Reading a nanobody interface with Csx16

The starting design is a nanobody modelled against the CRISPR-associated protein Csx16 from Piscirickettsiaceae. Every structure and every change in binding described here comes from computation, and none from measurement.

Target: MSTLLVTRHVGTIDWLERQGFRVEKVLQHLDIDSVLTGDKVVGNLPIQLAAEVCEKGGRYFHLEVAVPFEYRGKELSAELLDEFNAQISEFKITRVVDGA

Starting design: EVQLVESGGGLVRAGGSLRLSCAASLRGFSFNRYTVGWFRQDPGKEREFVAAILVILGFTSYPDSVKGRFTISKDNARNAVYLQMNNLKPEDTAVYYCAVAKIGSRKEEDYDYWGQGTQVTVSS

In silico complex, binder last:
Amino acid sequence: MSTLLVTRHVGTIDWLERQGFRVEKVLQHLDIDSVLTGDKVVGNLPIQLAAEVCEKGGRYFHLEVAVPFEYRGKELSAELLDEFNAQISEFKITRVVDGA
Amino acid sequence: EVQLVESGGGLVRAGGSLRLSCAASLRGFSFNRYTVGWFRQDPGKEREFVAAILVILGFTSYPDSVKGRFTISKDNARNAVYLQMNNLKPEDTAVYYCAVAKIGSRKEEDYDYWGQGTQVTVSS
């Protein structure tokens, strides 16, 4: 059972580490085949990939942040993540199967 | 404003155990949006960091002085945070406070809301 942080942003890593927490597994891209039952996956995955995490028995946690227009496309520091009220929420995502 | 209430303090012999509890008084308050920290204080000294939990992820942090003896945890059913203190020593005697922050650290100034404290006394 592992916690996988999927991010390309140093600010997200810094944000967690400021709280005294060690971040040991950081990935830029998730290899879905590496997700095991009980793993926690934290990030901003495309919805279909997040659904696959859940299908494999993993838990998906989404980093929510309201990014002002002038900051879109820019890397966010830990301080800006706090200023923009970054939050982590767990989602259970299931693909609806046609005809079910 | 959230108000935090600590409980579970008391007098215990060295080597014993106590379980401290932190609960919130505000209806609808959820620890899931916060880091919860425990600090302790001797009279006339600065508050000392004891433990923290980033509640939603379950990540914990401890200083070396308590690591392996103290465990911070969350009870989802009761919306409470606990500090289990085992193998207590006289130097653990202090007033213990719980506190919350959106982004916490080992520093007391990063915490926004504090409880009133509960006394823990460890006798020889």
């Amino acid at each position: 059972m592992s916690t996988l942080l999927v991010t390309r942003h140093v600010g997200t890593i810094d944000w967690l580490e400021r709280q005294g927490f060690r971040v040991e597994k950081v990935l830029q891209h998730l290899d879905i085949d590496s997700v095991l039952t009980g793993d926690k996956v934290v990030g901003n995955l495309p919805i279909q990939l997040a659904a696959e995490v859940c299908e494999k028995g993993g838990r998906y946690f989404h980093l929510e942040v309201a990014v002002p227009f002038e900051y879109r496309g820019k890397e966010l520091s830990a301080e800006l993540l706090d200023e923009f009220n970054a939050q982590i929420s767990e989602f259970k995502i299931t693909r609806v199967v046609d005809g079910a | 404003e959230v108000q935090l209430v600590e409980s579970g303090g008391g007098l215990v012999r060295a080597g014993g155990s106590l379980r401290l509890s932190c609960a919130a008084s505000l209806r609808g308050f959820s620890f899931n949006r916060y880091t919860v920290g425990w600090f302790r204080q001797d009279p006339g000294k600065e508050r000392e960091f004891v433990a923290a939990i980033l509640v939603i992820l379950g990540f914990t942090s401890y200083p070396d002085s308590v690591k392996g003896r103290f465990t911070i945890s969350k009870d989802n059913a009761r919306n409470a945070v606990y500090l289990q203190m085992n193998n207590l020593k006289p130097e653990d005697t202090a007033v213990y406070y719980c506190a919350v922050a959106k982004i916490g650290s080992r520093k007391e100034e990063d915490y926004d809301y504090w409880g009133q404290g509960t006394q823990v006394t460890v006798s020889s």

Numbering runs sequentially along each chain, without an antibody scheme. The binder's Thr35, Leu54, Phe59 and Ser61 gather around the target's loop residue Phe21, while its Ile56 and Leu57 rest on neighbouring strands. From CDR3, binder Ile103 lies against the target's helical Trp15, Gln19 and Asp82. Hydrogen bonds tie the binder to target Gln19, Gly20, Lys40, Asn85 and Gln87. Each variant is compared with the incumbent, the best design so far.

Variant 1. Problem: What follows from F59Y in CDR2 together with S105T in CDR3? Solution: The pair is expected to hurt. Binder Phe59 packs on target Thr3 and Phe21, and Ser105 grazes target Arg18 and Gln19, but the variant has no reliable pose. An added hydroxyl may sit poorly against Phe21, though either swap could be responsible.

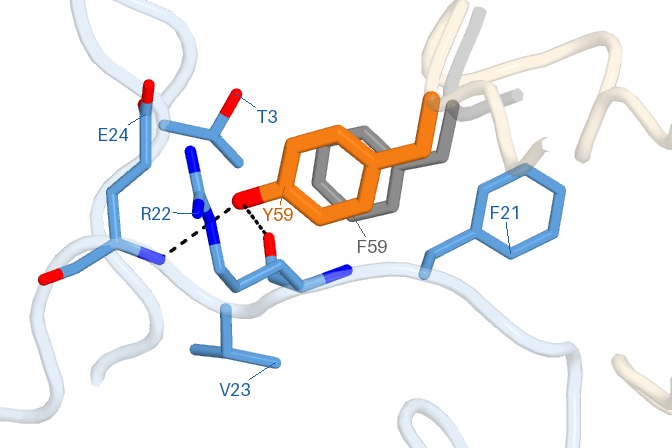
F59Y near target Thr3, Phe21 and Val23, with the old side chain gray, the new one orange and target residues blue. In every panel, a dashed line is a polar contact in that particular model; the description keeps to bonds found in a majority of the models.

Variant 2. Problem: How does R106Y, which trades a charge for a ring in CDR3, fare? Solution: Predicted binding is about the same. Binder Arg106 has no lasting contact, and tyrosine only brushes target Arg18. Binder Ile56 picks up target Ser89, without evident benefit. The starting design stays.

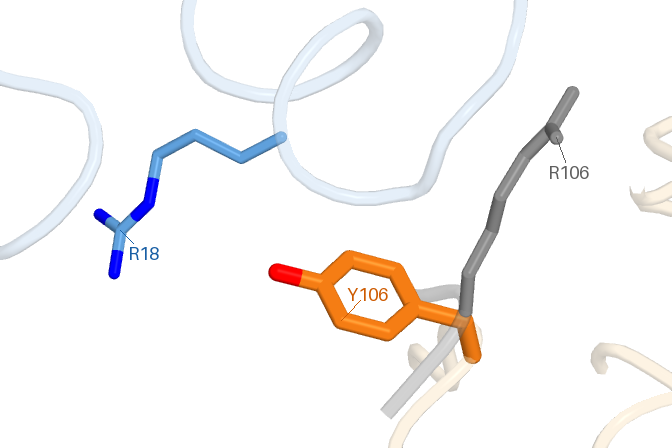
R106Y beside target Arg18.

Variant 3. Problem: What if CDR2 takes both L54H and S61A? Solution: The variant underperforms in silico. Binder Leu54 and Ser61 both touch target Phe21, and Ser61 hydrogen-bonds to the backbone of target Gly20. Histidine brings polarity to a greasy spot and alanine has no hydroxyl to offer; either might explain why the model cannot place the variant with confidence.

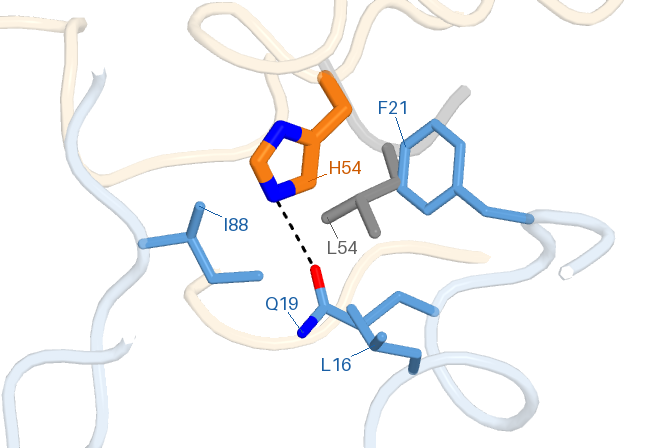
L54H among target Leu16, Gln19, Phe21 and Ile88.

Variant 4. Problem: How do R33Y in CDR1 and S105N in CDR3 do together? Solution: By the model, this variant is less likely to bind. In the incumbent, Arg33 hydrogen-bonds to target Gln87 and Ser105 skims Arg18 and Gln19. No dependable pose emerges afterwards, so the contacts cannot tell us which swap matters.

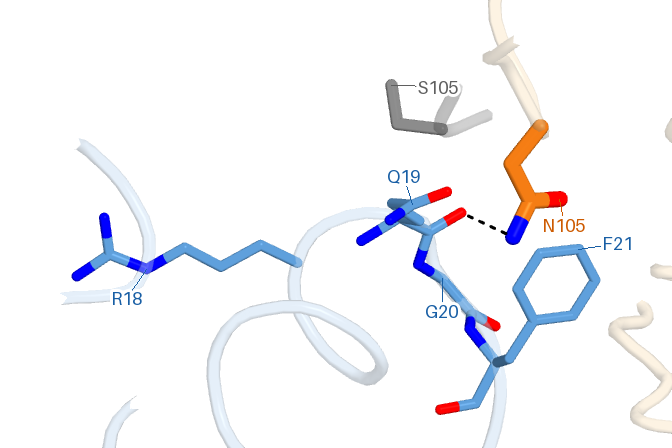
S105N near target Arg18, Gln19, Gly20 and Phe21.

Variant 5. Problem: What happens when G104D adds a side chain in CDR3? Solution: The design is predicted to bind worse. Binder Gly104 makes a backbone-to-backbone hydrogen bond with target Gln19, and with aspartate the pose becomes uncertain. So close an approach plausibly depends on glycine's small size and backbone freedom.

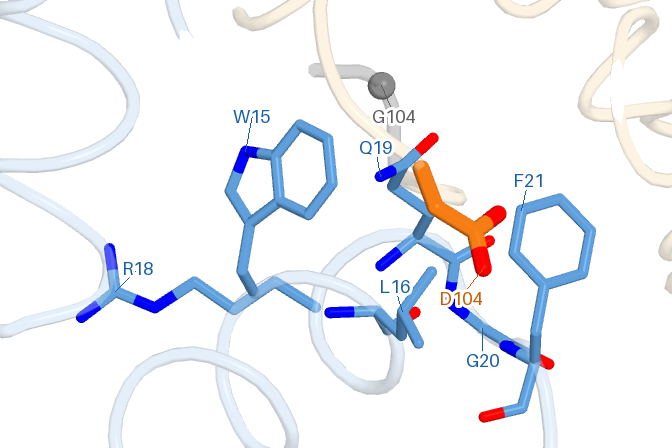
G104D, laid onto the earlier design's pose, near target Trp15, Arg18 and Gln19.

Variant 6. Problem: What about L57R in CDR2 with G104P in CDR3? Solution: These swaps are expected to hurt. Binder Leu57 packs on target Val42, Phe61 and Ile88, its backbone bonding to Lys40, while Gly104 bonds to Gln19. The variant finds no convincing pose. A charge on that nonpolar patch and a rigid proline in place of glycine are both reasonable suspects.

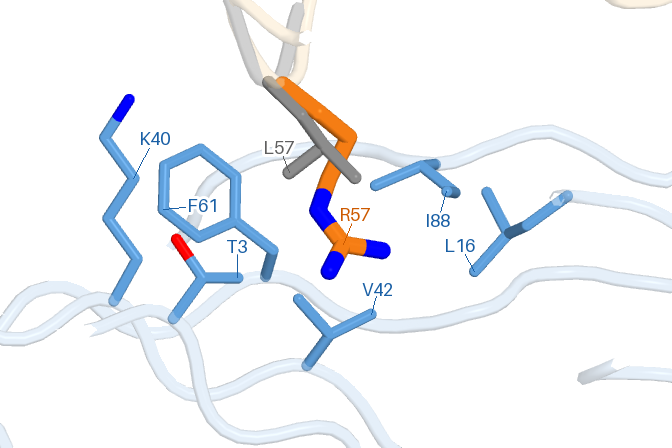
L57R, laid onto the earlier design's pose, near target Lys40, Val42, Phe61 and Ile88.

Variant 7. Problem: How does F59L, an aromatic-to-aliphatic swap in CDR2, compare? Solution: It outperforms the incumbent in silico. Binder Leu59 gives up the ring's contact with target Thr3 but keeps Phe21, which binder Ala52 now also reaches. A smaller hydrophobic side chain may let the loop settle more closely around Phe21. F59L is carried forward.

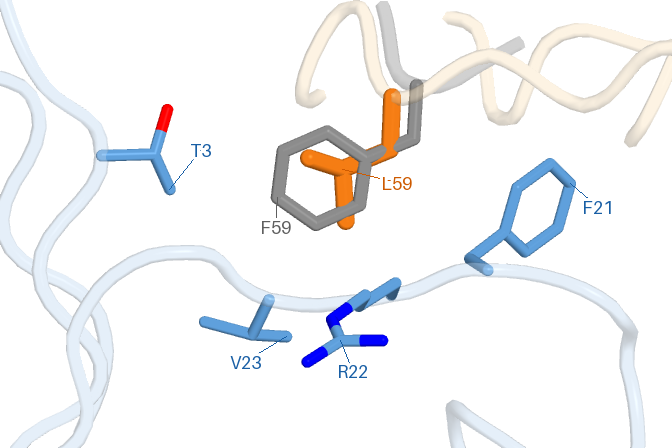
F59L beside target Thr3, Phe21, Arg22 and Val23.

Variant 8. Problem: What does the longer polar side chain of T60Q do in CDR2? Solution: The model sees little difference. Binder Thr60 grazes target Phe21, and glutamine grazes both Gly20 and Phe21. Binder Ser61 gains packing on target Gly20, and Ile103 on Trp15, yet position 60 itself remains peripheral. The swap is not kept.

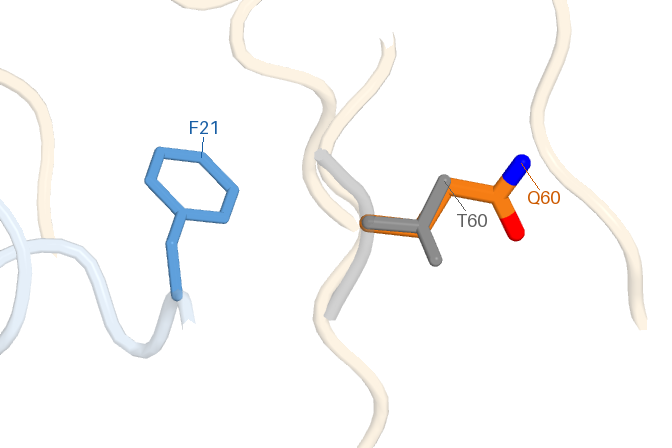
T60Q near target Phe21.

Variant 9. Problem: What comes of L54I with S61N, both in CDR2? Solution: Predicted binding is far worse. The incumbent's Leu54 and Ser61 flank target Phe21, with Ser61 bonded to Gly20; the variant cannot be placed reliably. Isoleucine branches near the backbone and asparagine is larger than serine, so either could upset a snug fit.

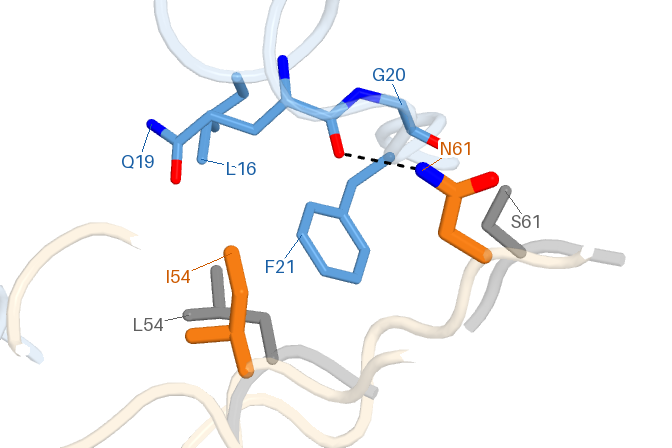
S61N and L54I near target Leu16, Gln19, Gly20 and Phe21.

Variant 10. Problem: What is the effect of R33A, which shortens a CDR1 side chain? Solution: It underperforms in silico. By now binder Arg33 only brushes target Gln87, and alanine makes no lasting contact, while binder Ile56 gains target Ser89. Such marginal changes do not explain the result well.

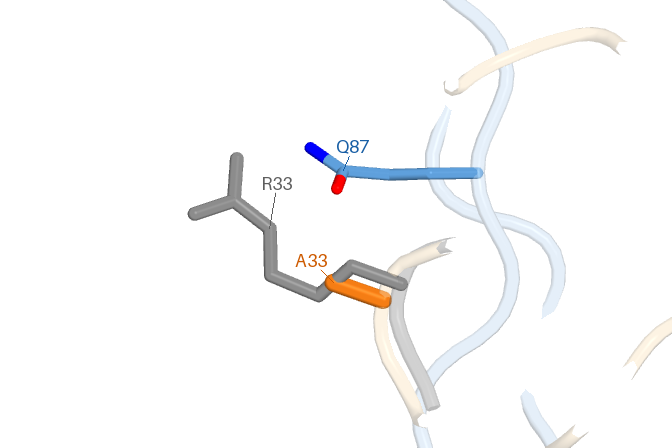
R33A near target Gln87.

Variant 11. Problem: How does L54M in CDR2 turn out? Solution: This variant is more likely to bind, by the model. Binder Leu54 packs on target Phe21; methionine keeps that contact and adds the helical Leu16. Its unbranched, flexible chain probably reaches further into the nonpolar space without crowding it. L54M joins F59L in the incumbent.

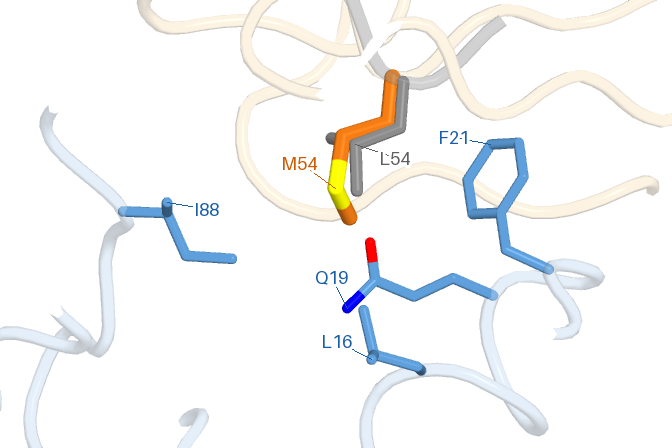
L54M among target Leu16, Gln19, Phe21 and Ile88.

Variant 12. Problem: What do I103R and S105G do together in CDR3? Solution: The pair is expected to help. Binder Ile103 packs on target Gln19; arginine does too, and also lies against Asp82 and forms a salt bridge with it. Position 105 goes from skimming target Arg18 and Gln19 to skimming Gln19 alone. The charge pair is an attractive explanation, but glycine may help the loop bend, and neither swap is tested alone. Both are kept.

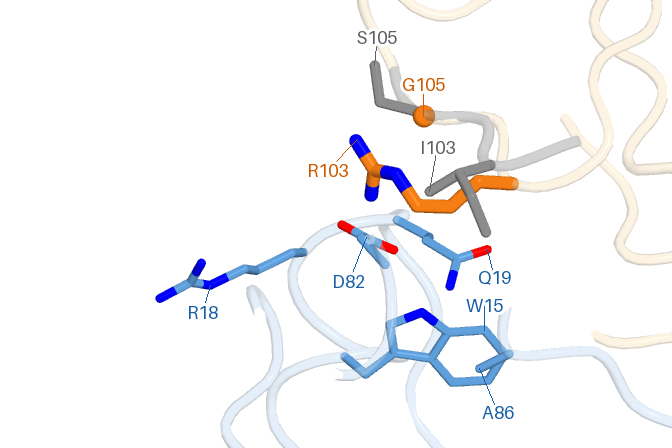
I103R and S105G near target Trp15, Arg18, Gln19 and Asp82.

Variant 13. Problem: What results from V36A in CDR1 with R106Y in CDR3? Solution: The variant is predicted to bind worse. Binder position 36 has no stable target contact before or after, and Tyr106 packs on target Gly20, which arginine only grazes. The interface offers no clear cause; a smaller residue at 36 might weaken the nanobody's own packing.

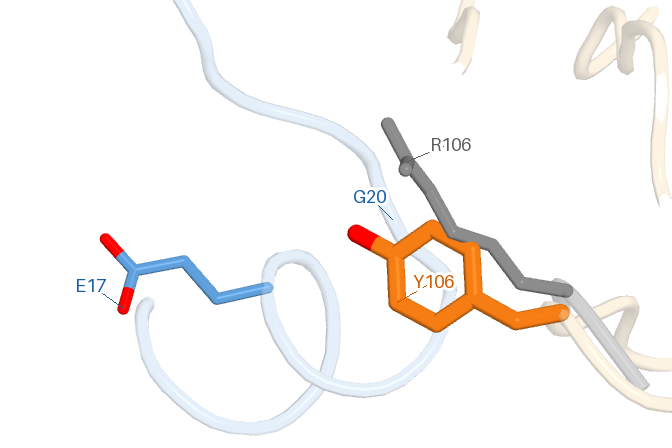
R106Y near target Glu17 and Gly20.

Variant 14. Problem: What if L59G removes a CDR2 side chain altogether? Solution: By the model, binding becomes far less likely. The incumbent's Leu59 packs on target Phe21 and Val23, whereas glycine scarcely reaches Gly20 and Phe21. Binder Thr35, Ala52 and Met54 all lose Phe21, and only Leu57 gains it. Leucine seems to support the whole cluster: smaller than phenylalanine is favored, but some nonpolar bulk is needed.

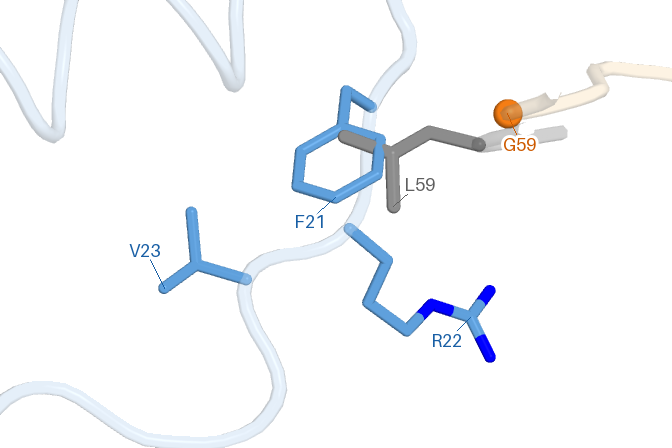
L59G beside target Phe21, Arg22 and Val23.

Variant 15. Problem: How does an aromatic ring from M54Y fare in CDR2? Solution: It is expected to hurt. Binder Tyr54 retains methionine's contacts with target Leu16 and Phe21 and adds Ile88. Touching more is not the same as fitting better: a rigid ring with a polar tip may suit this space less than a pliable chain.

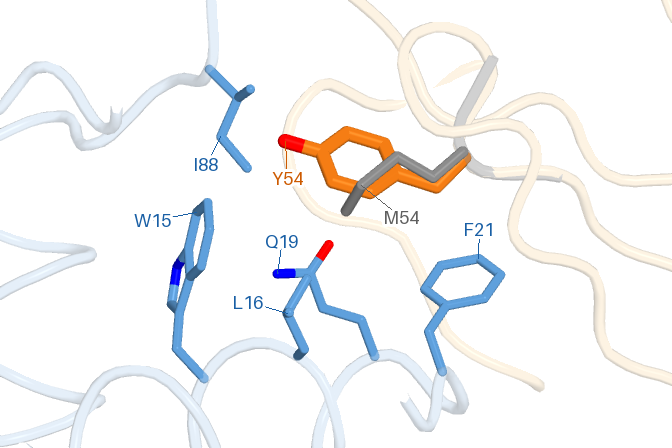
M54Y among target Leu16, Phe21 and Ile88.

Variant 16. Problem: What does the negative charge of G58D bring to CDR2? Solution: The prediction is essentially unchanged. Glycine and aspartate alike just graze target Lys40, and no salt bridge appears, although binder Ile56 gains target Ser89. Opposite charges that are merely nearby seem to earn little, and the incumbent stands.

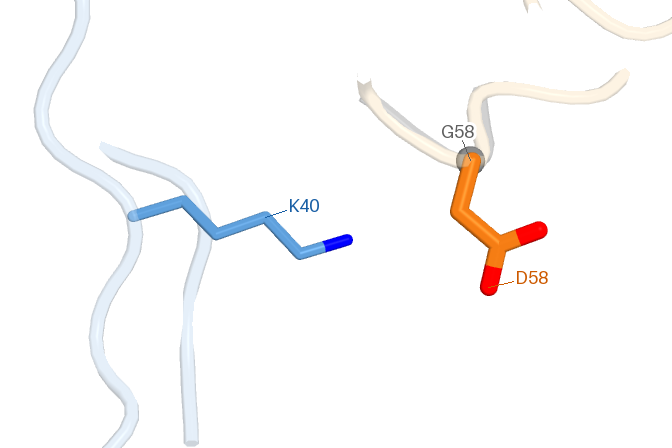
G58D near target Lys40.

Variant 17. Problem: And G58D combined with R106Y in CDR3? Solution: Together they underperform in silico. Binder Asp58 still only brushes target Lys40, and Tyr106 settles on Gly20, but binder Arg103 loses its packing on target Gln19. Since G58D alone is neutral, suspicion falls on the tyrosine or the combination. R106Y is neutral in the starting design, so its effect may depend on the altered CDR3.

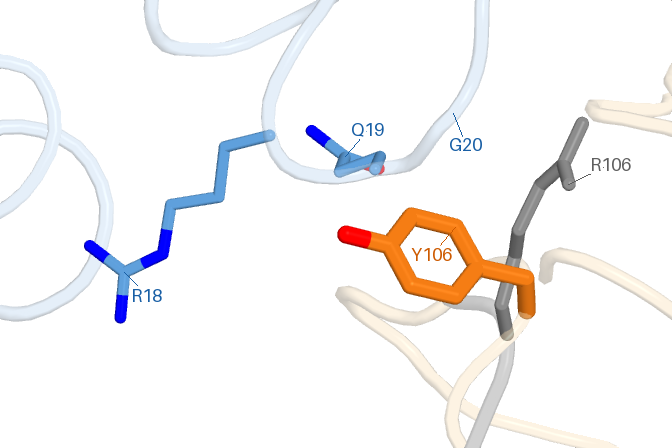
R106Y near target Arg18, Gln19 and Gly20.

Variant 18. Problem: What follows from T35F in CDR1 and R103S in CDR3? Solution: The variant is predicted to bind much worse. Binder Phe35 adds target Gln19 to threonine's contact with Phe21, and Gly104 gains a backbone hydrogen bond to Gln19, but Ala52 loses Phe21. Ser103 hardly reaches target Gln19 or Asp82, and the salt bridge is gone. Crowding at 35 and the lost charge pair may each contribute.

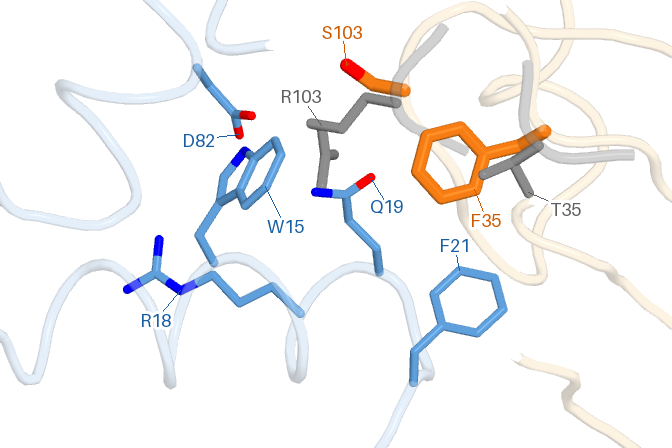
R103S and T35F near target Gln19, Phe21 and Asp82.

Variant 19. Problem: How do L57Y in CDR2 and R103Q in CDR3 compare with the incumbent? Solution: They are expected to hurt badly. The incumbent's Leu57 sits on target Val42, Phe61 and Ile88, and its Arg103 pairs with Asp82; the variant has no trustworthy pose. Tyrosine may be too bulky, and neutral glutamine cannot make a salt bridge, but the two effects cannot be separated.

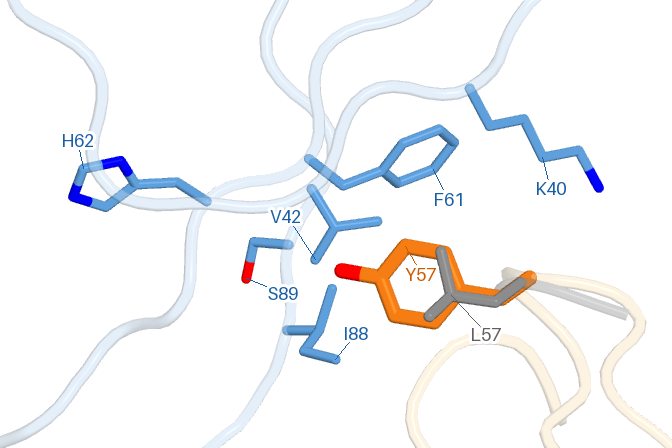
L57Y, laid onto the earlier design's pose, near target Lys40, Val42, Phe61 and Ile88.

The best design overall is variant 12, carrying L54M, F59L, I103R and S105G. It is predicted to bind far better than the starting design, and the model is confident of its interface.

Final design: EVQLVESGGGLVRAGGSLRLSCAASLRGFSFNRYTVGWFRQDPGKEREFVAAIMVILGLTSYPDSVKGRFTISKDNARNAVYLQMNNLKPEDTAVYYCAVAKRGGRKEEDYDYWGQGTQVTVSS

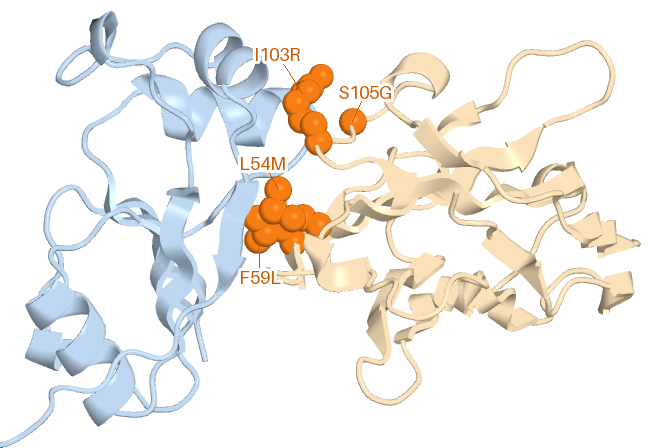
The final complex, with the target pale blue, the binder pale orange and side chains that differ from the start as orange spheres.

What does Csx16 want from a binder? The predictions favor a close fit around target Phe21, built from the binder's Thr35, Ala52, Met54, Leu59 and Ser61. Position 54 does best with a flexible nonpolar chain that also reaches target Leu16, and position 59 with a medium aliphatic one that also meets Val23. Ser61 supplies a small hydrogen-bonding group for the backbone of target Gly20.

On the target's strands, the favored design keeps aliphatic Ile56 and Leu57 against Phe61 and Ile88, with Leu57 also covering Val42 and bonding through its backbone to Lys40. In CDR3 it offers Arg103 to target Asp82, followed by glycines at 104 and 105. The evidence at 35, 57, 61, 103 and 105 comes only from paired swaps, and 52 and 56 are never varied.

The predictions argue against tyrosine at 54, glycine at 59, aspartate at 104 and alanine at 33, and give no reward for the swaps tried at the peripheral positions 58, 60 and 106. They favor side chains that match the shape and chemistry of the site over those that simply touch more of it.